Mutating an antibody against the UPF0235 protein HND53_08985

A tryptophan sits in a helix near the end of the target chain, flanked by glutamate, lysine and aspartate side chains. Together with nearby loops and strands, that helix forms the site on our target, the UPF0235 protein HND53_08985 from Pseudomonadota. The binder is an antibody Fv, numbered sequentially along each chain. Every structure here is predicted, and every verdict on binding is computed from those models rather than measured.

Target sequence: MSFYDWQDKNLLLKLHVQPRAKENSIVGIYNDNLKLKIKSPPVENKANKEIASYLAKEFSVTKSNVELISGQLNRDKKFLVKGVNVLPEWFKDLTE

Starting design: VH: QVQLVQSGAELKKPGSSVKVSCKASGYDFTGYSMNWVKQAPGQGLEWIGRIYSKLNSIHYNQDFKDKATLTVDKSTNTAYMELSSLRSEDTAVYYCARGSGYGLDDWGQGTLVTVSS VL: DIQMTQSPSTLSASVGDRVTITCKASENIYSVLSWYQQKPGKAPKLLIYGASTLQTGVPSRFSGSGSGTDFTLTISSLQPDDFATYYCGQDFGTPLTFGQGTKVEVK

In silico complex, binder last:
């Protein structure tokens, strides 16, 4: 199973999130999910907001174009990135 | 300021090998891919492959899988491409180019490799 | 592999002309397309990424449009500095592939 799914120009991402990291970074694939280390402590909406900010920057979209779909209180989360025109290097690397 | 500086022109005999270097400066070397592109005389652009140091991965165009070997030296921010078993059709200018989500956004000056008897 | 087909191969134009170059992908690449300019003896230079976004420092007379499989580069009023060869390139799939190029030359 893949960590991503295209929905027209929108990209659904399945994440496995590790909080309290030293840096925000994509580190690979874990159990068919995109493994993301995030600096934020595991405080409810703080981590989710930081993830949305990180993905918006990586895909060059506004924060309002990144939506949490599921997993608000779970390490396994789904985010939708809307209006994708560029692909970050880690995405191209991991989907080859 | 992003800079990619390549090693100088090479004149090689058929059957030999060559290693072209590309020294990067002005950015976080591991955060971008390093790509290599061939341009034979009077011809278009052909992607050889890329190395993405952050995830320690290398991807080759299948047409170059037995021709080119890509490496990096992270301590000197230098990428290398070695071409083996050189033939006349390997005569070309070879470019290194930094890859980002925005395409190949910075290019080296090119290295002419000439293969003749 | 994703094939990129440019047209025309060569285009003769005068300063001030509106120039249009097309690029067709053999399969859907969404908008993950870049345009490059190359002058003789020099490396290619990125002009446009994401099909329509100008790279920093690129004059506004350049524009890009399209998505899916059909893409266009337009130069609204050709300048002397714009005589060059133009390539489209896709970085949606591996291998990265380029169109065969369009040479824009003096009429």
């Amino acid at each position: 199973m893949s960590f991503y799914d295209w929905q027209d120009k929108n990209l659904l991402l399945k994440l496995h999130v590790q909080p309290r990291a030293k840096e925000n970074s994509i580190v690979g694939i874990y159990n068919d999910n995109l493994k993301l280390k995030i600096k934020s402590p595991p405080v409810e909406n703080k981590a989710n907001k930081e993830i949305a900010s990180y993905l918006a920057k990586e895909f060059s979209v506004t924060k309002s174009n990144v939506e949490l779909i599921s997993g608000q209180l779970n390490r396994d989360k789904k985010f939708l990135v809307k209006g994708v025109n560029v692909l970050p290097e880690w995405f191209k690397d991991l989907t080859e | 300021q992003v800079q990619l500086v390549q090693s100088g022109a090479e004149l090689k005999k058929p059957g030999s090998s060559v290693k072209v270097s590309c020294k990067a400066s002005g950015y976080d070397f591991t955060g971008y891919s390093m790509n290599w592109v061939k341009q034979a005389p009077g011809q278009g652009l052909e992607w050889i492959g890329r190395i993405y140091s952050k995830l320690n991965s290398i991807h080759y165009n299948q047409d170059f899988k037995d021709k080119a070997t890509l490496t990096v030296d992270k301590s000197t921010n230098t990428a290398y491409m070695e071409l083996s078993s050189l033939r006349s059709e390997d005569t070309a200018v070879y470019y290194c180019a930094r890859g980002s989500g925005y395409g190949l956004d910075d290019w080296g000056q090119g290295t002419l490799v000439t293969v003749s008897s | 592999d994703i094939q990129m087909t440019q047209s025309p191969s060569t285009l003769s134009a005068s300063v001030g002309d509106r120039v249009t170059i097309t690029c067709k992908a053999s399969e859907n690449i969404y908008s993950v397309l870049s345009w490059y300019q190359q002058k003789p003896g020099k490396a290619p230079k990125l002009l446009i990424y994401g099909a329509s976004t100008l790279q920093t420092g690129v004059p506004s007379r350049f524009s890009g449009s399209g998505s899916g499989t059909d893409f266009t580069l337009t130069i609204s009023s050709l300048q002397p500095d714009d005589f060059a060869t133009y390539y489209c390139g896709q970085d949606f799939g591996t291998p990265l592939t380029f169109g065969q190029g369009t040479k824009v030359e003096v009429k």

In the starting model, the heavy chain lies along the target's helix from E89 to L94, while the light chain meets target W6 to K9, N85 to L87, K92 and E96. Each new design is made from the working design, the best so far, and compared with it.

What happens with heavy-chain Y52V, in CDR-H2?

Prediction: The design is predicted to bind far more weakly and is dropped. The tyrosine packs against target E89, W90 and D93, whereas with valine the complex has no reliable modelled arrangement. A short branched side chain probably cannot cover the stretch of helix that the ring spans.

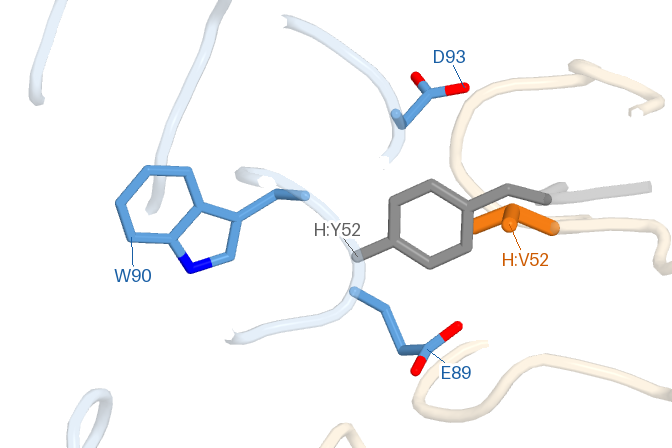
Heavy-chain Y52V beside target E89, W90 and D93, with the old side chain gray, the new one orange and the target's residues blue. Here and below, any dashes link polar atoms that lie close in one sampled model; the text goes by what most predictions agree on, which may be fewer bonds.

How does light-chain V32I, in CDR-L1, fare?

Prediction: The modelled interface improves, and this becomes the working design. Valine packs only against target L87, while isoleucine also reaches N85 and V86. The extra carbon seems to fill space along this partly hydrophobic loop while preserving valine's branching near the backbone.

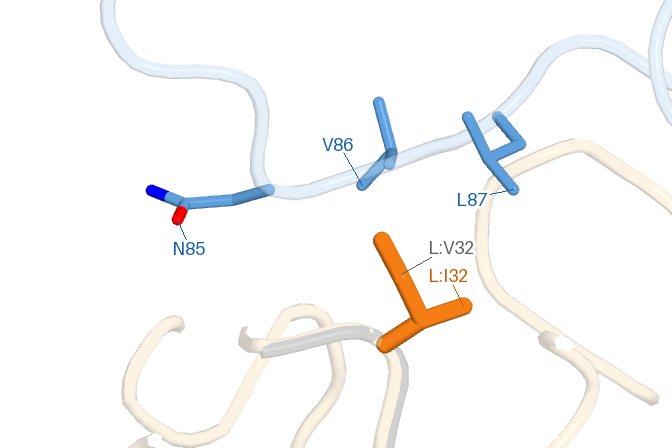
Light-chain V32I with target N85, V86 and L87.

What does light-chain T94K do in CDR-L3?

Prediction: It is favored by the calculation and carried forward. Threonine hydrogen-bonds to and packs against target E96; lysine instead hydrogen-bonds to the backbone of target K92 and T95. Heavy-chain R50 and H59 lose their E96 contacts as well. An amine suits the exposed carbonyls at a helix end, which may offset those losses.

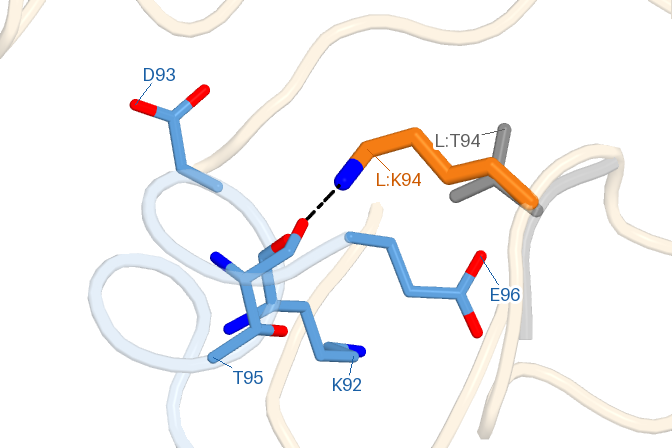
Light-chain T94K with target K92, D93, T95 and E96.

Now consider heavy-chain L55Y + light-chain I32L, in CDR-H2 and CDR-L1. What follows?

Prediction: The pair is predicted to be severely damaging and is discarded. Tyrosine retains leucine's packing on target W90, D93 and L94, but trades V27 for I26, whose backbone it hydrogen-bonds. The new light-chain leucine adds target W6 to the N85 to L87 contacts, while light-chain S31 stops packing on N85. Either shape may fit poorly, and we cannot tell which is responsible.

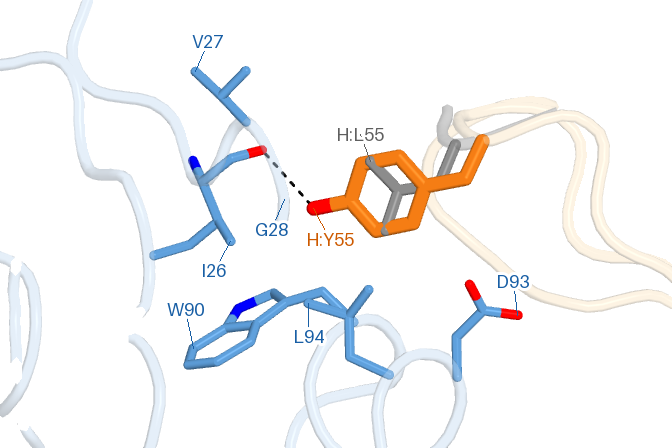
Heavy-chain L55Y with target I26, V27, G28, W90, D93 and L94.

What comes of heavy-chain S33A + G99S, in CDR-H1 and CDR-H3?

Prediction: Binding is predicted to be weaker, so neither is kept. Alanine only packs against target E89, where S33 makes a hydrogen bond, and the new S99 supplies a bond that glycine cannot. Heavy-chain Y102 gains a bond to target S60, and heavy-chain L55 loses touch with target V27. The relocated hydroxyl may be a poor substitute, though neither mutation is tested alone.

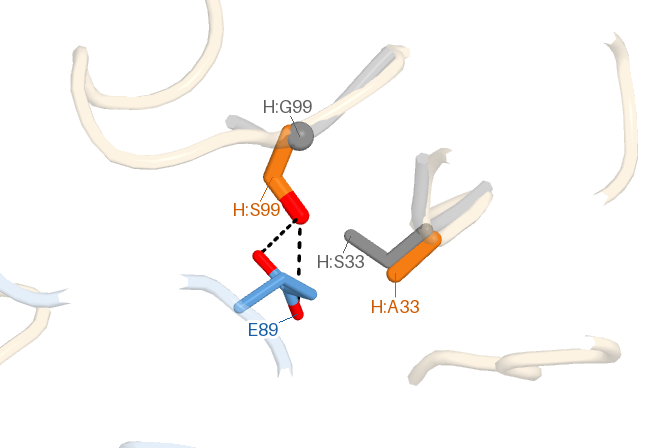
Heavy-chain S33A + G99S around target E89.

How does the interface respond to light-chain I32Y?

Prediction: The modelled interface deteriorates sharply, and isoleucine stays. Tyrosine still packs on target N85, V86 and L87 and adds W6, but heavy-chain L55 loses target V27. The ring may be too bulky, shifting the antibody on the site. Touching more residues need not mean fitting better.

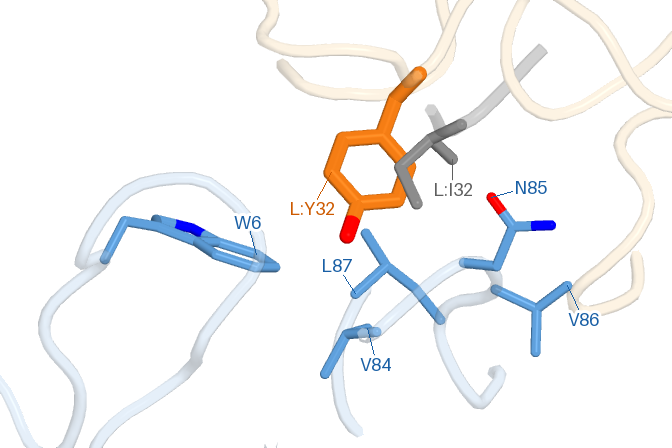
Light-chain I32Y with target W6, V84, N85, V86 and L87.

Where does heavy-chain G101F + light-chain S31N, in CDR-H3 and CDR-L1, take us?

Prediction: This design is strongly disfavored by the calculation and set aside. Glycine only grazes target V86 to E89 and K92. Phenylalanine packs on V86, and heavy-chain Y102 loses that contact. Asparagine keeps serine's hydrogen bond to target N85 but not its packing. A rigid ring could crowd CDR-H3, although the two effects cannot be separated.

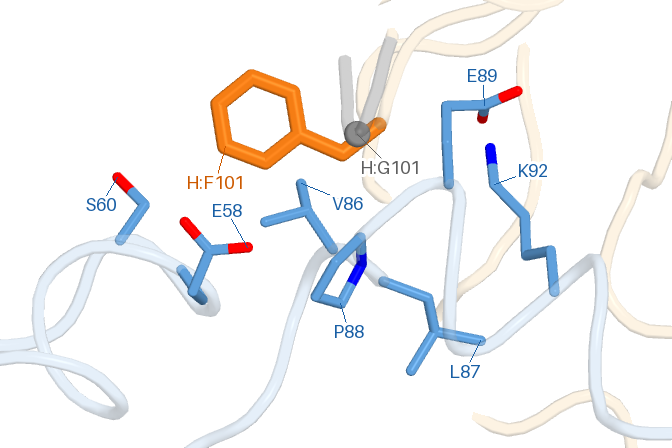
Heavy-chain G101F with target E58, S60, V86, L87, P88, E89 and K92.

And what of heavy-chain Y32H + G101K, in CDR-H1 and CDR-H3?

Prediction: The pair is predicted to be advantageous, and both mutations enter the working design. Histidine brushes target E89, where tyrosine has no stable contact. Unlike glycine, lysine hydrogen-bonds to target S60 and the backbone of K57 and E58, and it takes over packing on V86 from heavy-chain Y102. Heavy-chain S33 gains a backbone bond to target E89, and two like-charge encounters disappear: heavy-chain R50 with target K92, and light-chain D91 with target E89. Lysine's flexible reach may help, but the credit belongs to the pair.

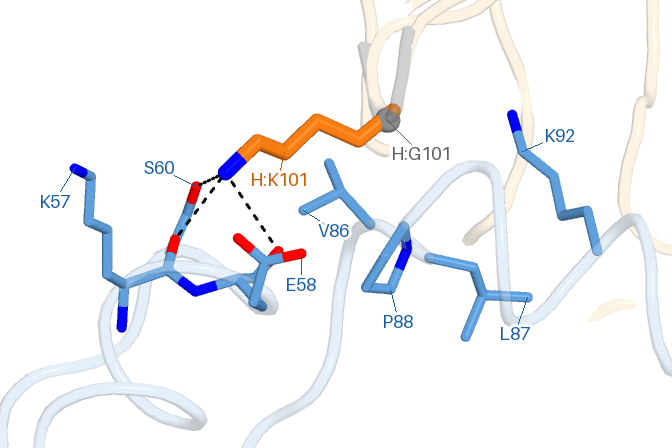
Heavy-chain G101K with target K57, E58, S60, V86, L87, P88 and K92.

What is the effect of light-chain K94S?

Prediction: It is predicted to be tolerated, with no gain, so lysine remains. Serine gives up the bonds to the backbone of target K92, T95 and E96 and simply packs on E96. Heavy-chain H59 regains its E96 contacts, and heavy-chain R50 moves its salt bridge from target E89 to E96. One polar network appears to stand in for the other.

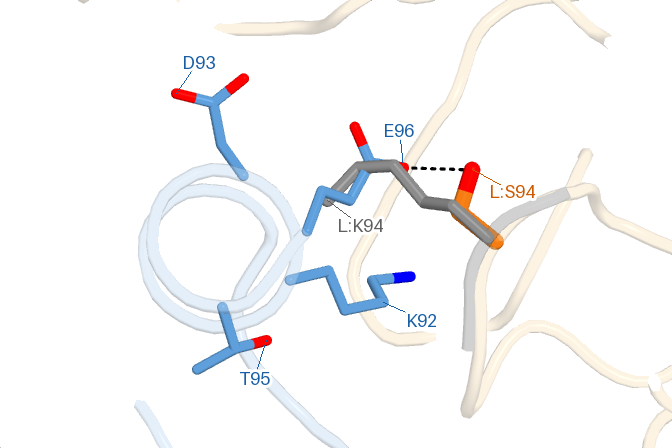
Light-chain K94S with target K92, D93, T95 and E96.

What should we expect from heavy-chain S33D?

Prediction: The modelled interface is about as good as before, and serine is retained. Aspartate keeps the backbone bond to target E89 but replaces the side-chain bond with packing, bringing two negative charges together. Heavy-chain R50 loses its salt bridge to that glutamate. Heavy-chain H32 now bonds to and packs on it, perhaps compensating.

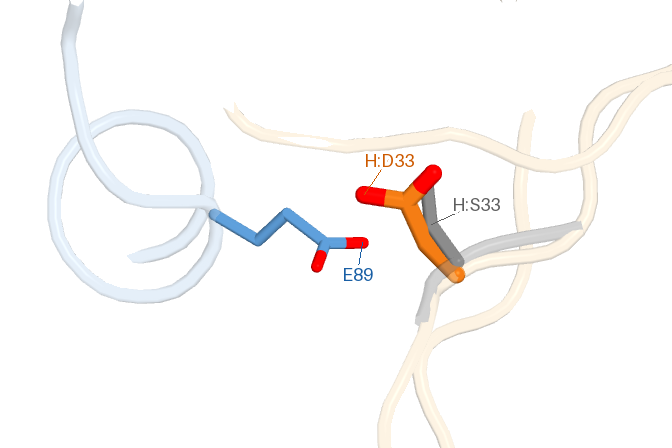
Heavy-chain S33D beside target E89.

How does light-chain Y49V + G50K, where the framework meets CDR-L2, turn out?

Prediction: The calculation is essentially indifferent, and the working design stands. Valine loses tyrosine's packing on target V86, but lysine packs on N85 and V86, which glycine hardly reaches. Among other shifts, heavy-chain Y102 returns to target V86 and S60, and light-chain S31 loses its bond to target N85. Covering V86 may matter more than which residue does it.

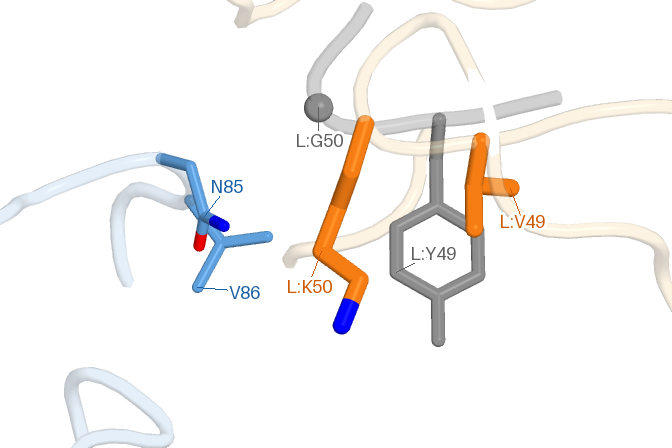
Light-chain Y49V + G50K with target N85 and V86.

Take heavy-chain S57A + light-chain F92I, in CDR-H2 and CDR-L3. What is the result?

Prediction: The pair is predicted to be harmless but no better, and is left behind. Alanine forfeits serine's hydrogen bond to target D93. Isoleucine packs on target W6, as phenylalanine does, and adds L87. Either that bond is dispensable or the added hydrophobic contact balances its loss.

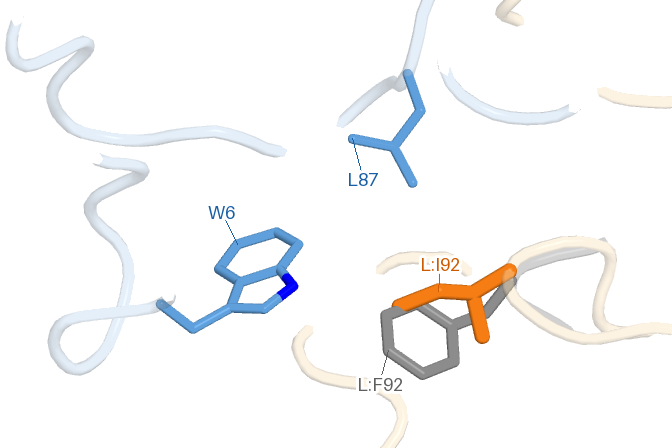
Light-chain F92I with target W6 and L87.

What does light-chain Y30F + S31Y bring to CDR-L1?

Prediction: Predicted binding is about the same, so neither is adopted. Phenylalanine packs on target W6 and D8 just as tyrosine does, suggesting that the hydroxyl contributes little. At position 31, tyrosine loses serine's hydrogen bond to target N85 but packs on both N85 and K9.

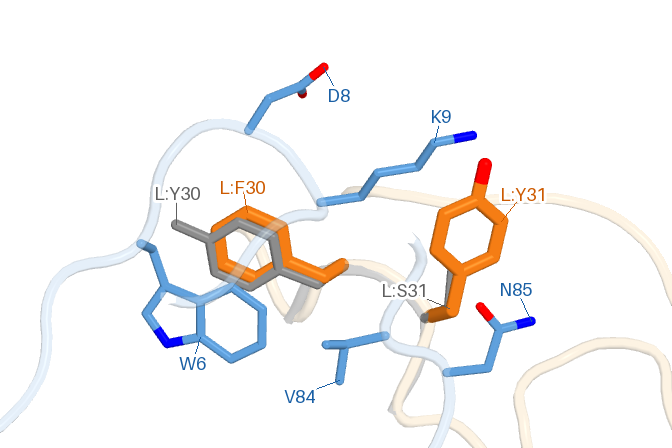
Light-chain Y30F + S31Y with target W6, D8, K9, V84 and N85.

What happens when light-chain K94T restores the starting residue?

Prediction: The modelled interface holds level, and lysine stays. Threonine exchanges the bonds to the target's backbone for packing on E96. Heavy-chain H59 recovers its bond to target E96, while heavy-chain R50 loses its salt bridge to target E89. Lysine's earlier advantage evidently depends on context, perhaps on the heavy-chain mutations added since.

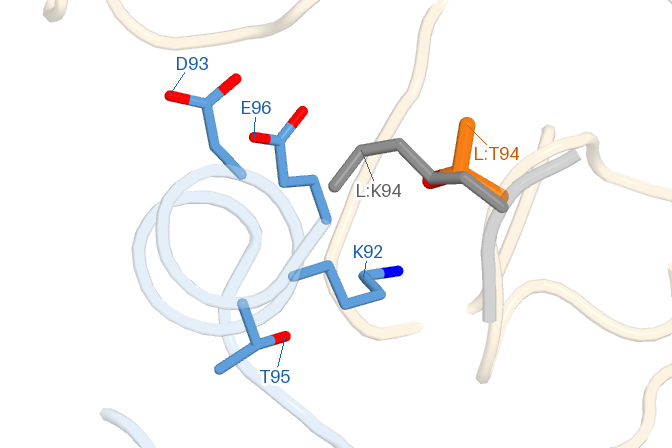
Light-chain K94T with target K92, D93, T95 and E96.

How does heavy-chain S33N + G103W, in CDR-H1 and CDR-H3, compare?

Prediction: It is predicted to be harmful and is not kept. Asparagine preserves both hydrogen bonds to target E89, and tryptophan, like glycine, only skims target K92. Heavy-chain H32 gains contacts with target E89, but heavy-chain R50 loses its salt bridge there and sits near the positive target K92. That repulsion, or bulk without useful packing, might explain the decline; neither mutation is isolated.

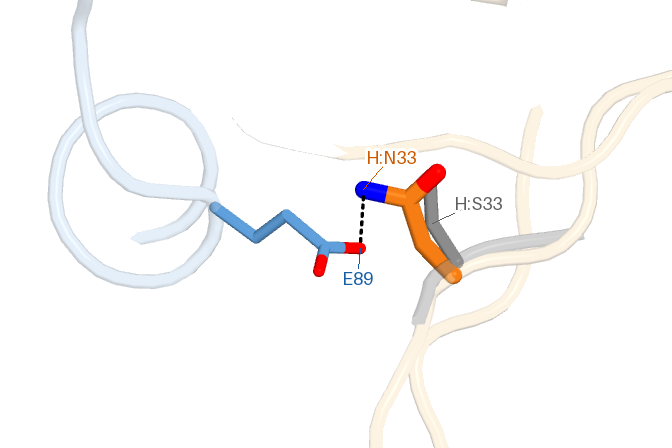
Heavy-chain S33N beside target E89.

What follows from heavy-chain K101E + light-chain G93K, in CDR-H3 and CDR-L3?

Prediction: The design is neither favored nor disfavored, so nothing changes hands. Glutamate keeps the packing on target V86 but loses lysine's bonds to K57, E58 and S60. The new light-chain lysine packs on target E96, which glycine scarcely meets. Unless that contact compensates, the lost bonds matter less than their appearance suggests.

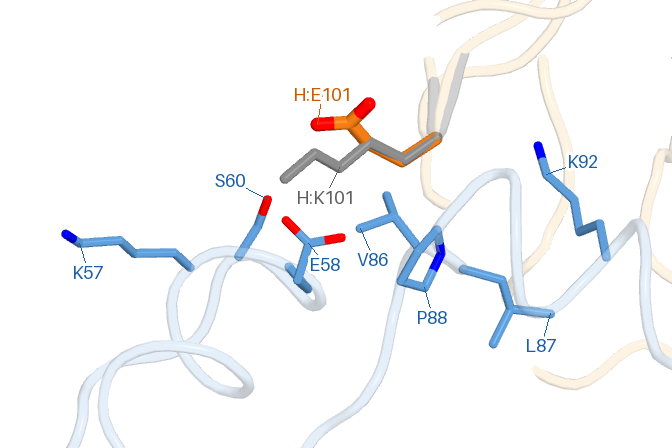
Heavy-chain K101E with target K57, E58, S60, V86, L87, P88 and K92.

What about heavy-chain R50K + G99A, in CDR-H2 and CDR-H3?

Prediction: These are predicted to be tolerated without benefit and are not carried forward. Lysine loses arginine's salt bridge to target E89, making only faint contact with E89 and D93. Alanine, like glycine, just grazes target E89, and light-chain F92 gains packing on target L87. The salt bridge seems dispensable.

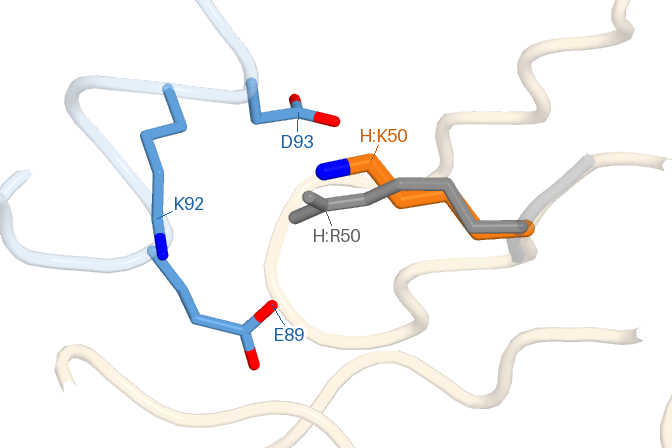
Heavy-chain R50K with target E89, K92 and D93.

How does light-chain S31D perform?

Prediction: It is predicted to bind about as tightly, and serine remains. Aspartate loses the hydrogen bond to target N85 but still packs there, and adds packing and a salt bridge with target K9. Light-chain S67 also bonds to that lysine. The new charge pair apparently does no more than replace what is lost.

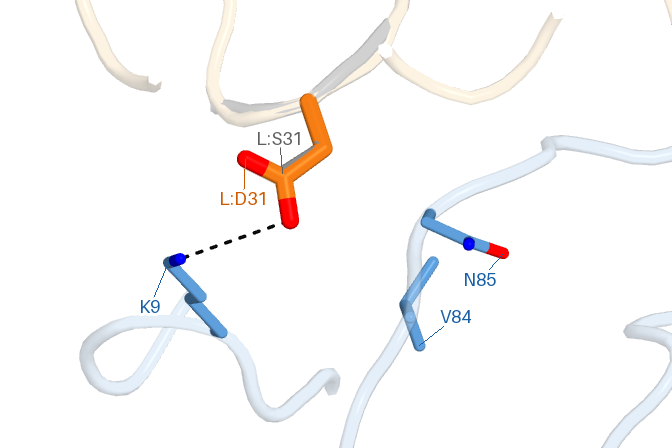
Light-chain S31D with target K9, V84 and N85.

The best design overall carries light-chain V32I + T94K and heavy-chain Y32H + G101K. It is predicted to bind far more tightly than the starting design, with a confidently modelled interface.

Final design: VH: QVQLVQSGAELKKPGSSVKVSCKASGYDFTGHSMNWVKQAPGQGLEWIGRIYSKLNSIHYNQDFKDKATLTVDKSTNTAYMELSSLRSEDTAVYYCARGSKYGLDDWGQGTLVTVSS VL: DIQMTQSPSTLSASVGDRVTITCKASENIYSILSWYQQKPGKAPKLLIYGASTLQTGVPSRFSGSGSGTDFTLTISSLQPDDFATYYCGQDFGKPLTFGQGTKVEVK

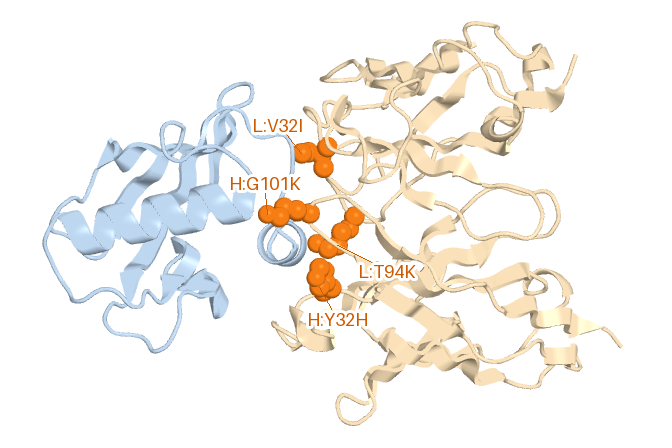
The whole final complex, with the target pale blue, the binder pale orange and the side chains that differ from the start as orange spheres.

So what does this target want? The predictions favor well-fitted packing at two places. The target's helix around W90 takes an aromatic ring at heavy-chain 52, with leucine at heavy-chain 55 extending the cover to target V27 and L94. The target loop from N85 to L87 prefers isoleucine at light-chain 32. Beside it, target W6 accepts either ring tried at light-chain 30 and either hydrophobic residue at light-chain 92.

Around this core, the calculations favor a small polar residue at heavy-chain 33 facing target E89, and a flexible side chain at heavy-chain 101 against target V86, with lysine favored there alongside heavy-chain H32. Light-chain D91 pairs with target K92 but is never varied. Light-chain 31 and 94 accept several residues, and individual salt bridges appear exchangeable.

The predictions argue most clearly against shrinking heavy-chain Y52 to valine or enlarging light-chain I32 to tyrosine. They also caution against new rings at heavy-chain 55, 101 and 103, and against moving the hydroxyl from heavy-chain 33 to 99, although that evidence comes only from paired mutations.